# Fitting a nanobody to two helices and a loop

How do you grip a surface that is greasy in one place and charged right next door? That is the problem posed by our target, a DUF4235 domain-containing protein from Proteus. The site has two helical stretches rich in small and nonpolar residues, joined by a loop that carries arginine and glutamate. Burying nonpolar surface generally pays, while taking water away from a charge has a price.

Here is the target: MSLCRWVAQASGALVVLASAYCAQKAVDEALQQRPELSDDSRQTARLGAAFTCAVIVGSVVDKSIQALFKP

And here is our starting nanobody: QVQLVESGGGLAKPGGSLRLSCVATGTFFIALLMGWYRQAPGKDRELVAEIAINGGTNYADSVKGRFTISRDDAKNAVYLQMSDLKSEDTAVYYCNILTFSVYGGPPPVRLYWGQGTRVTVSS

Predicted complex (target, then binder):
């Protein structure tokens, strides 16, 4: 594995994590106006958003790395 | 965007039953959280029941054992089965859905409210 490919993969992992964190914050922002919310339901929504976002962004990152290092 | 359409409200006698329905239409989304709220005249809107993406449910103490929330992800629908209705249940009921979607642009998480359906329980 080349150094350039390793750096690309490490950078992509950071983008996925940052994107998942932002999705959780988006849940918090959207829920500011909801009158009542159990802590369990809020956390489940945050984790659902983070997981969904990570799958989508991770797929895009993987395809981008493949395109950059394609024979 | 997403539009929520509520139905199933109306008049009931004490001890009776009603089933509320809420169907979401519009762009693709994943429903992170679905729920029902109610607002009696002169009072604040309160949570009645909610159901999370993992199927976990939460109910207000006043309706536990009488109301059941469910969801149908194939139809993008949430339901509230109300049984053993009491005059205290009289209110306008609103459905509420927290959505995740990449197809609507920023922000990817949005909260939608229905128009409300009136439930009246009279003795």
């Amino acid at each position: 594995m080349s150094l350039c490919r390793w750096v690309a993969q490490a950078s992509g992992a950071l983008v996925v994590l940052a994107s998942a964190y932002c999705a959780q914050k988006a849940v918090d922002e959207a829920l500011q106006q909801r009158p009542e919310l159990s802590d369990d339901s809020r956390q489940t929504a945050r984790l659902g958003a983070a997981f969904t976002c990570a799958v989508i962004v991770g797929s895009v990152v993987d395809k981008s790395i493949q395109a950059l290092f394609k024979p | 965007q997403v539009q929520l359409v509520e139905s199933g409200g109306g008049l009931a006698k004490p001890g009776g039953s009603l089933r509320l329905s809420c169907v979401a239409t519009g762009t693709f989304f994943i429903a992170l959280l679905m729920g029902w709220y109610r607002q009696a005249p002169g009072k604040d809107r309160e949570l009645v029941a909610e159901i999370a993406i993992n199927g976990g449910t939460n109910y207000a103490d006043s309706v536990k054992g009488r109301f059941t929330i469910s969801r149908d992800d194939a139809k993008n629908a949430v339901y509230l089965q109300m049984s053993d209705l009491k005059s205290e249940d009289t209110a306008v009921y609103y459905c509420n859905i927290l959505t995740f979607s990449v197809y609507g642009g920023p922000p990817p998480v949005r909260l939608y409210w229905g128009q409300g359906t009136r439930v009246t329980v009279s003795s």

Every structure and effect we discuss is computed, judged at a predicted interface rather than measured. Residues are numbered sequentially along each chain, without an antibody scheme.

At the outset, the binder's I30 and L32 in CDR1 and F100 in CDR3 cover the target helix from A45 to C53. Binder V109 rests on the other helix, while binder Y37, E50 and N96 converge on R34 in the target's loop. Each mutant is made from, and compared with, the best design so far, which we call the incumbent.

## 1. L32→I and E50→H

When L32→I and E50→H are introduced into the starting design, predicted binding is greatly weakened. In the incumbent, L32 lies against target A45, G48 and A49, while E50, in CDR2, forms a salt bridge with target R34 and a hydrogen bond to S41. The mutant cannot be placed reliably on the target. Either the altered branching or the new ring could be responsible, and we keep neither.

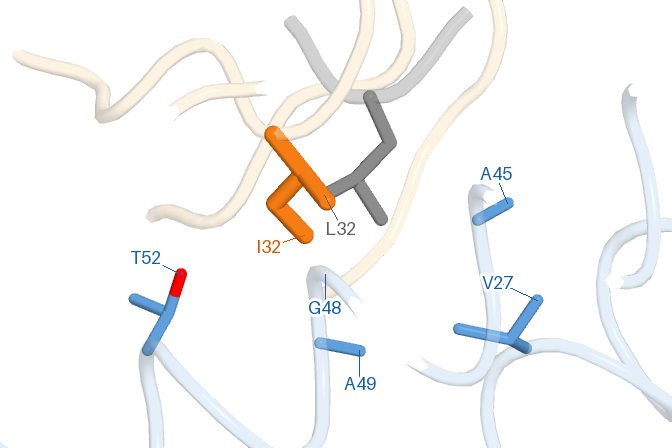
Binder L32→I near target A45, G48 and A49, with the old side chain gray, the new one orange and target residues blue. In every panel, a dashed line is a polar contact in that particular model; the discussion ignores those that don't recur across predictions.

## 2. N96→V and L111→I

All told, the mutant with N96→V and L111→I, both in CDR3, is predicted to bind more weakly. Valine cannot make the asparagine's hydrogen bond to target R34, and binder E50 loses its salt bridge too. Isoleucine settles against target L31 and R34, where leucine only grazed A30 and R34, but that apparently fails to repay the polar losses.

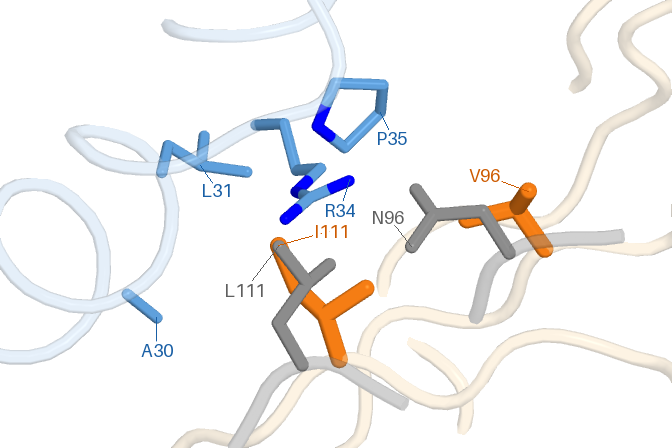
Binder N96→V and L111→I with target A30, L31, R34 and P35.

## 3. P108→R and V109→A

Following P108→R and V109→A in CDR3, this binder is expected to hold the target more tightly. Arginine just brushes target A26, where proline had no lasting contact, and alanine still meets target A26 and V27. Elsewhere, binder L33 gains target A45, binder F100 gains target A23, and binder Y37 hydrogen-bonds to target E36. Perhaps the smaller side chain lets the surfaces settle together, though we cannot separate the swaps. Both go into the new incumbent.

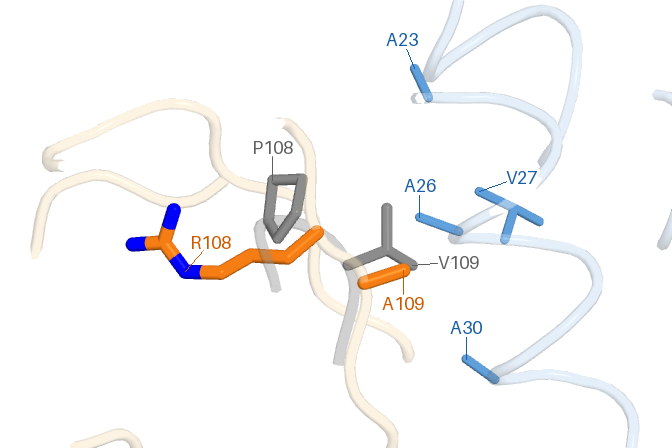
Binder P108→R and V109→A with target A23, A26, V27 and A30.

## 4. L33→Y and F100→Y

When L33→Y and F100→Y enter the incumbent, modelled binding falls sharply. Binder L33 had touched target A45, and binder F100 had nestled among target A23, A49, T52 and C53. No dependable arrangement emerges for the mutant. These largely nonpolar surroundings may have little room for extra bulk, and little to offer a buried hydroxyl.

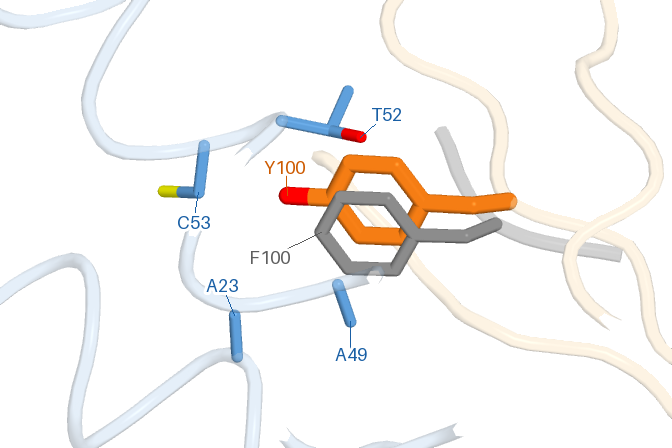
Binder F100→Y with target A23, A49, T52 and C53.

## 5. I30→V and A109→V

Overall, the I30→V, A109→V mutant is computed to bind far more weakly. Both positions keep their partners, target T52 for the first and A26 and V27 for the second, but binder P107 comes away from target C22. Restoring valine at 109 may prop that stretch of CDR3 off the helix, although this pair alone cannot assign blame.

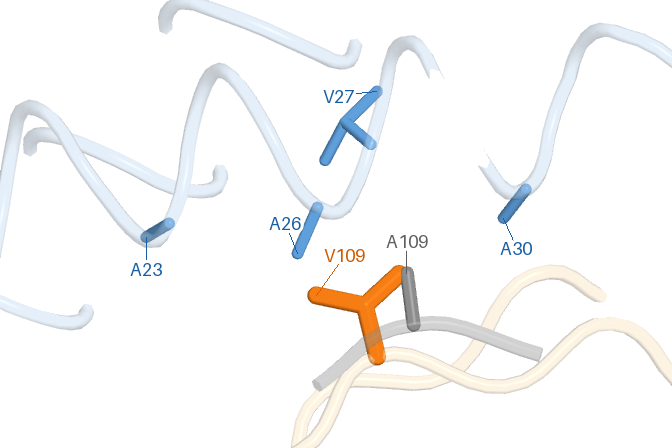
Binder A109→V with target A23, A26, V27 and A30.

## 6. A109→P

Following A109→P, the nanobody is predicted to bind much less tightly. Proline retains target A26 and V27 and even adds A30. Yet binder P107 leaves target C22, binder Y37 loses its hydrogen bond to target E36, and binder N96 loses its packing against target R34. Proline's ring adds bulk and constrains the backbone, and either could unsettle the wider fit.

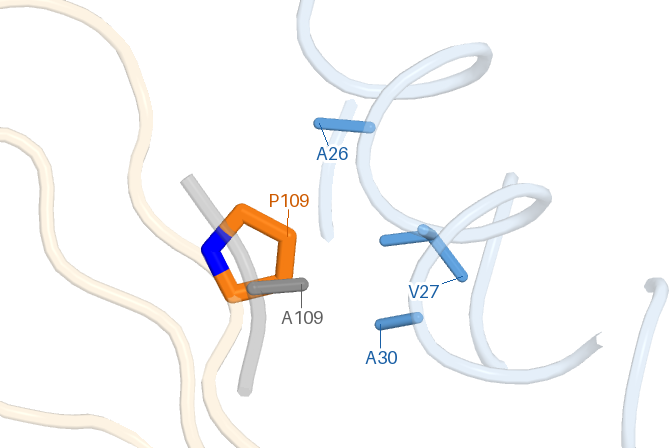
Binder A109→P with target A26, V27 and A30.

## 7. I30→T and A109→W

When we introduce I30→T and A109→W, predicted binding is severely weakened. Threonine brings polarity to the position facing target T52, and tryptophan puts a double ring where a methyl group met target A26 and V27. Crowding is plausible, but there is no trustworthy complex in which to check.

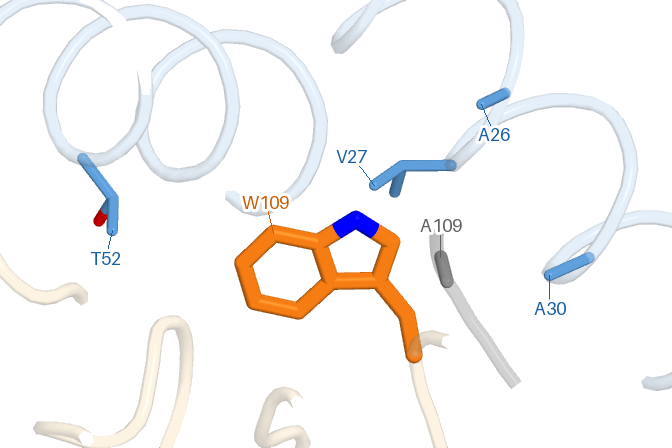
Binder A109→W with target A26, V27, A30 and T52.

## 8. N96→W and F100→D

Taken together, N96→W and F100→D give far weaker modelled binding. Tryptophan lies against target R34 and L37 but gives up the hydrogen bond to R34, which also loses its bonds to binder Y37 and E50. Aspartate only skims target A49 and T52, in the patch that phenylalanine filled. Both regions seem to suffer, despite new contacts between binder L47 and the target's loop.

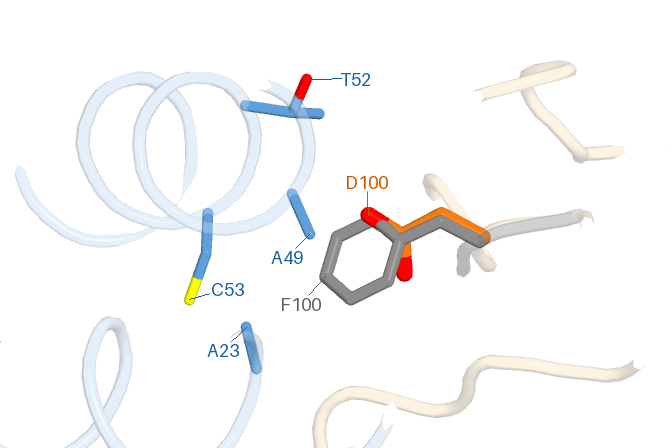
Binder F100→D with target A23, A49, T52 and C53.

## 9. I30→V

Following I30→V alone, this binder is expected to bind about as tightly as the incumbent, which stays. The shorter side chain still reaches target T52. Around the target's loop, polar bonds from binder Y37 and E50 give way to packing by binder L111 and W113. Since this swap is tolerated, A109→V becomes the likelier culprit in mutant 5.

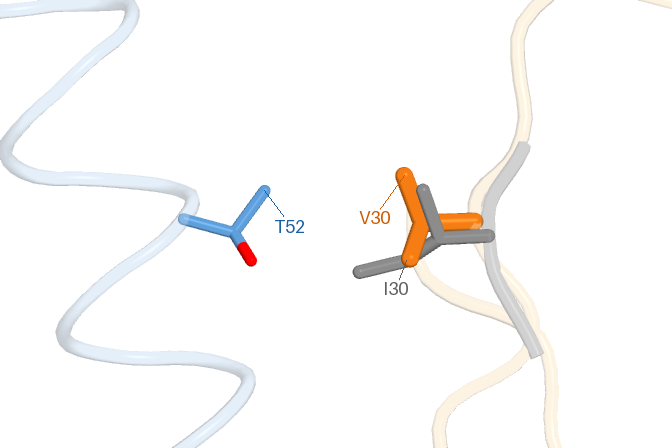
Binder I30→V with target T52.

## 10. E50→S

When E50→S is introduced, predicted binding improves, and we have a new incumbent. The salt bridge to target R34 disappears, and the hydrogen bond to target S41 dwindles to a light touch. Binder N58 now hydrogen-bonds to S41, while binder L47 and L111 gain target E36 and L31, respectively. Binder Y37 lets go of target R34, and binder L33 of target A45.

Why might losing a salt bridge help? The glutamate may cost more to dehydrate than its pairing returns, and a small, neutral serine may leave its neighbors room to rearrange.

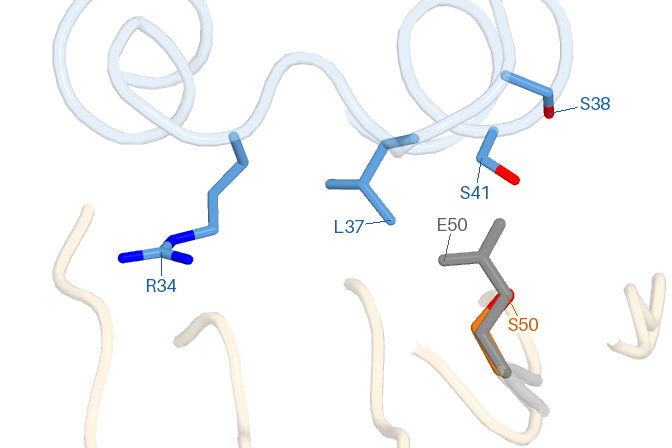
Binder E50→S with target R34, L37, S38 and S41.

## 11. F100→M and A109→Y

All told, the F100→M, A109→Y mutant is predicted to bind far more weakly, with no convincing placement on the target. Flexible methionine replaces the flat ring among target A23, A49, T52 and C53, and tyrosine demands more space beside target A26 and V27. Either could spoil the fit against the helices.

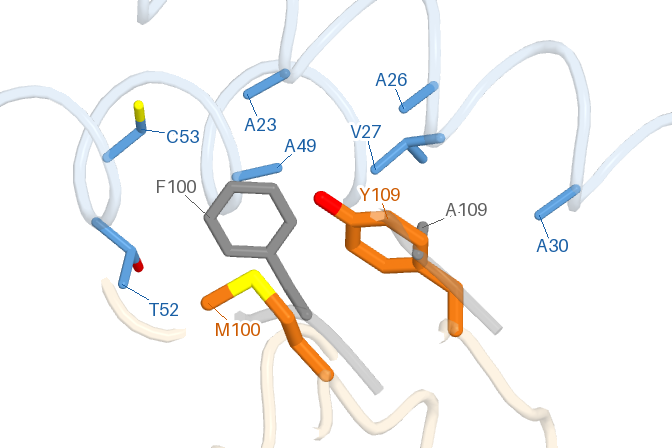
Binder F100→M and A109→Y with target A23, A26, V27, A49, T52 and C53.

## 12. N54→L and A109→L

After N54→L and A109→L, we expect a much looser hold on the target. Binder N54, in CDR2, had rested on target T44, and binder A109 on target A26 and V27. The mutant's position is too uncertain to read new contacts. Excess bulk at 109 would match what we have seen, but losing the polar amide at 54 may also matter.

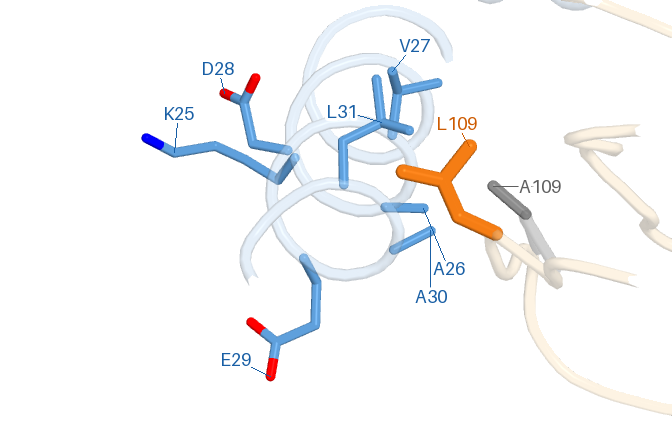
Binder A109→L, laid onto the earlier design's pose, with target residues K25 through L31.

## 13. L33→A

When L33→A is made in CDR1, computed binding drops steeply. In this incumbent the leucine leans on target L37, whereas alanine scarcely reaches L37 or R34. The nanobody shifts: binder L32 leaves target G48 and A49 for V27, and hydrogen bonds to the target's loop are reshuffled. The leucine seems to help hold the whole binder in register.

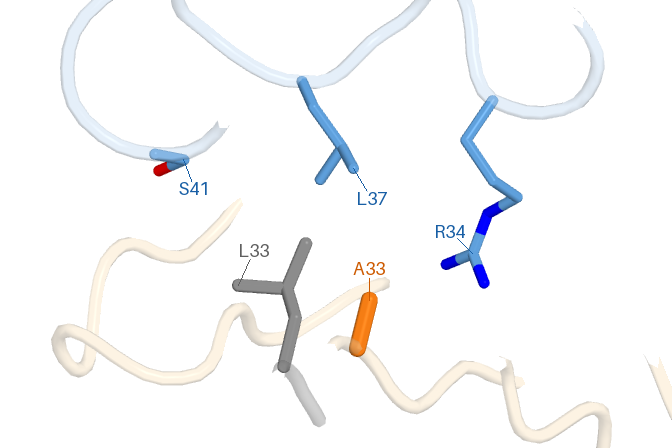
Binder L33→A with target R34, L37 and S41.

## 14. A52→N and L111→W

On balance, the A52→N, L111→W mutant is predicted to bind more strongly, and it becomes the incumbent. In CDR2, alanine simply touched target T44; asparagine keeps that contact and hydrogen-bonds to target D40 and S41. In CDR3, leucine met target L31 and R34; tryptophan spreads over A30, Q33, R34 and L37 and hydrogen-bonds to the backbone of A30.

Some packing is lost elsewhere, including binder L98 against target L31. Still, an amide suits a polar patch, and an indole offers both a broad face and a hydrogen-bond donor. Either swap, or both, may supply the gain.

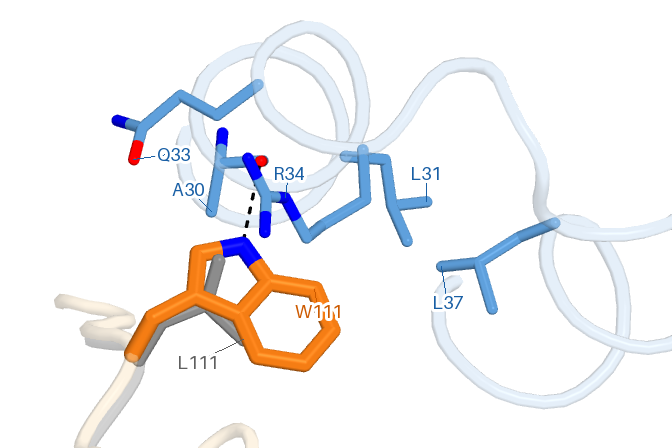
Binder L111→W with target A30, L31, Q33, R34 and L37.

## 15. A109→Y

Following A109→Y on its own, modelled binding is far less tight. Alanine touched target V27, and tyrosine adds A26 and A30. But binder F100 loses target T52, and binder P107 loses target C22, as it did with valine and proline here. Extra local contact appears to come at the cost of wedging the rest of CDR3 away.

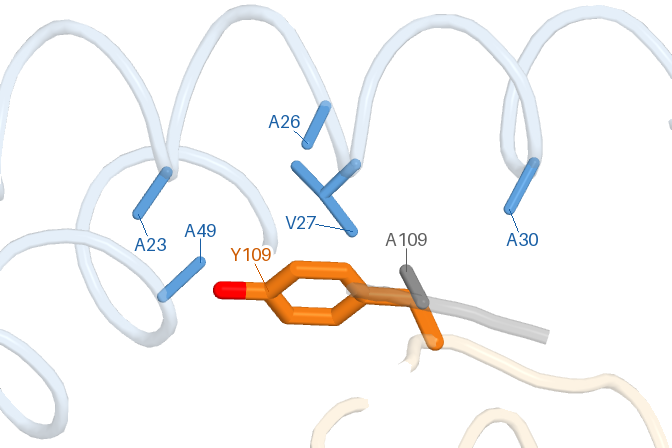
Binder A109→Y with target A23, A26, V27, A30 and A49.

## 16. F100→P

When F100→P goes into the incumbent, predicted binding is weakened. Proline makes no lasting contact where the ring spanned target A23, A49, T52 and C53, and binder V102 also loses target C53 and I56. The likely cause is an emptied nonpolar patch, perhaps with a change in CDR3's shape.

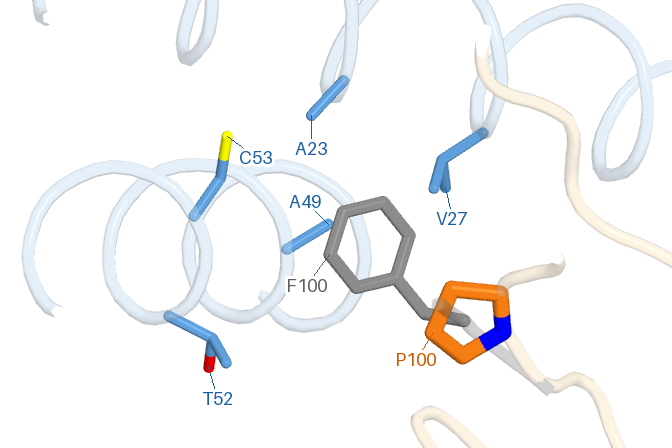
Binder F100→P with target A23, V27, A49, T52 and C53.

## 17. N52→Y and V102→L

All told, the N52→Y, V102→L mutant is expected to bind more weakly. Leucine keeps the valine's partners, target C53 and I56. Tyrosine trades hydrogen bonds to target D40 and S41 for bonding to S38, while binder N58, L33 and L47 lose their links to target S41, E36 or L37. The ring may disturb this polar corner, though neither swap is tested alone.

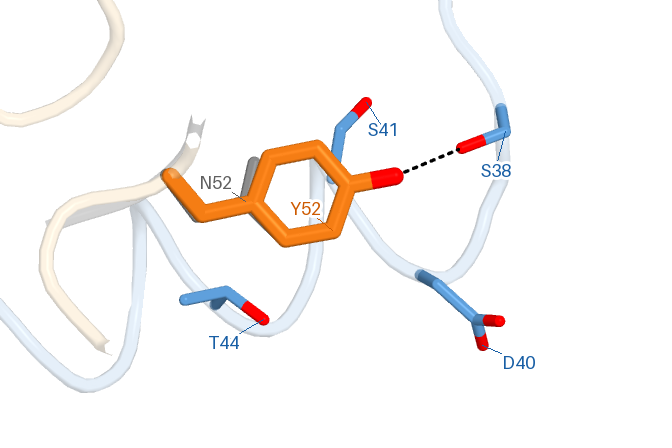
Binder N52→Y with target S38, D40, S41 and T44.

## What this target wants

The best design overall is mutant 14, which carries E50→S, A52→N, P108→R, V109→A and L111→W. Its interface is confidently modelled, and it is predicted to bind far better than the start.

Its sequence is: QVQLVESGGGLAKPGGSLRLSCVATGTFFIALLMGWYRQAPGKDRELVASININGGTNYADSVKGRFTISRDDAKNAVYLQMSDLKSEDTAVYYCNILTFSVYGGPPRARWYWGQGTRVTVSS

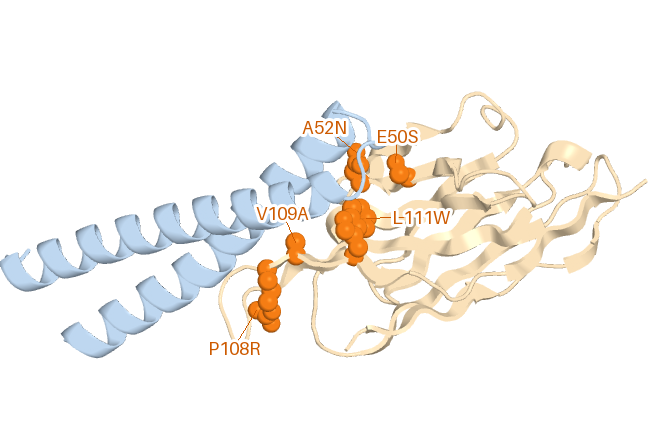
The whole final complex, with the target pale blue, the binder pale orange and side chains that differ from the start as orange spheres.

Against the helices, the predictions favor nonpolar side chains of matching size. Binder F100 spans both helices, supported by L32, V102 and P107, and position 30 accepts isoleucine or valine. Binder position 109 does best as alanine: every mutant that enlarges it fares far worse, including those with proline or tyrosine alone. R108 arrives with that alanine, so its own worth is unknown.

Around the target's loop, the predictions favor leucine at binder position 33 and a small, neutral serine at 50. They also favor the pairing of a broad W111 with a hydrogen-bonding N52, which joins binder N58 at target S41.

They argue against bulk at binder position 109, trimming L33 to alanine, and giving up the phenyl ring at 100. A salt bridge to target R34 appears dispensable, and a new local contact seems worth having only when the rest of the interface stays seated.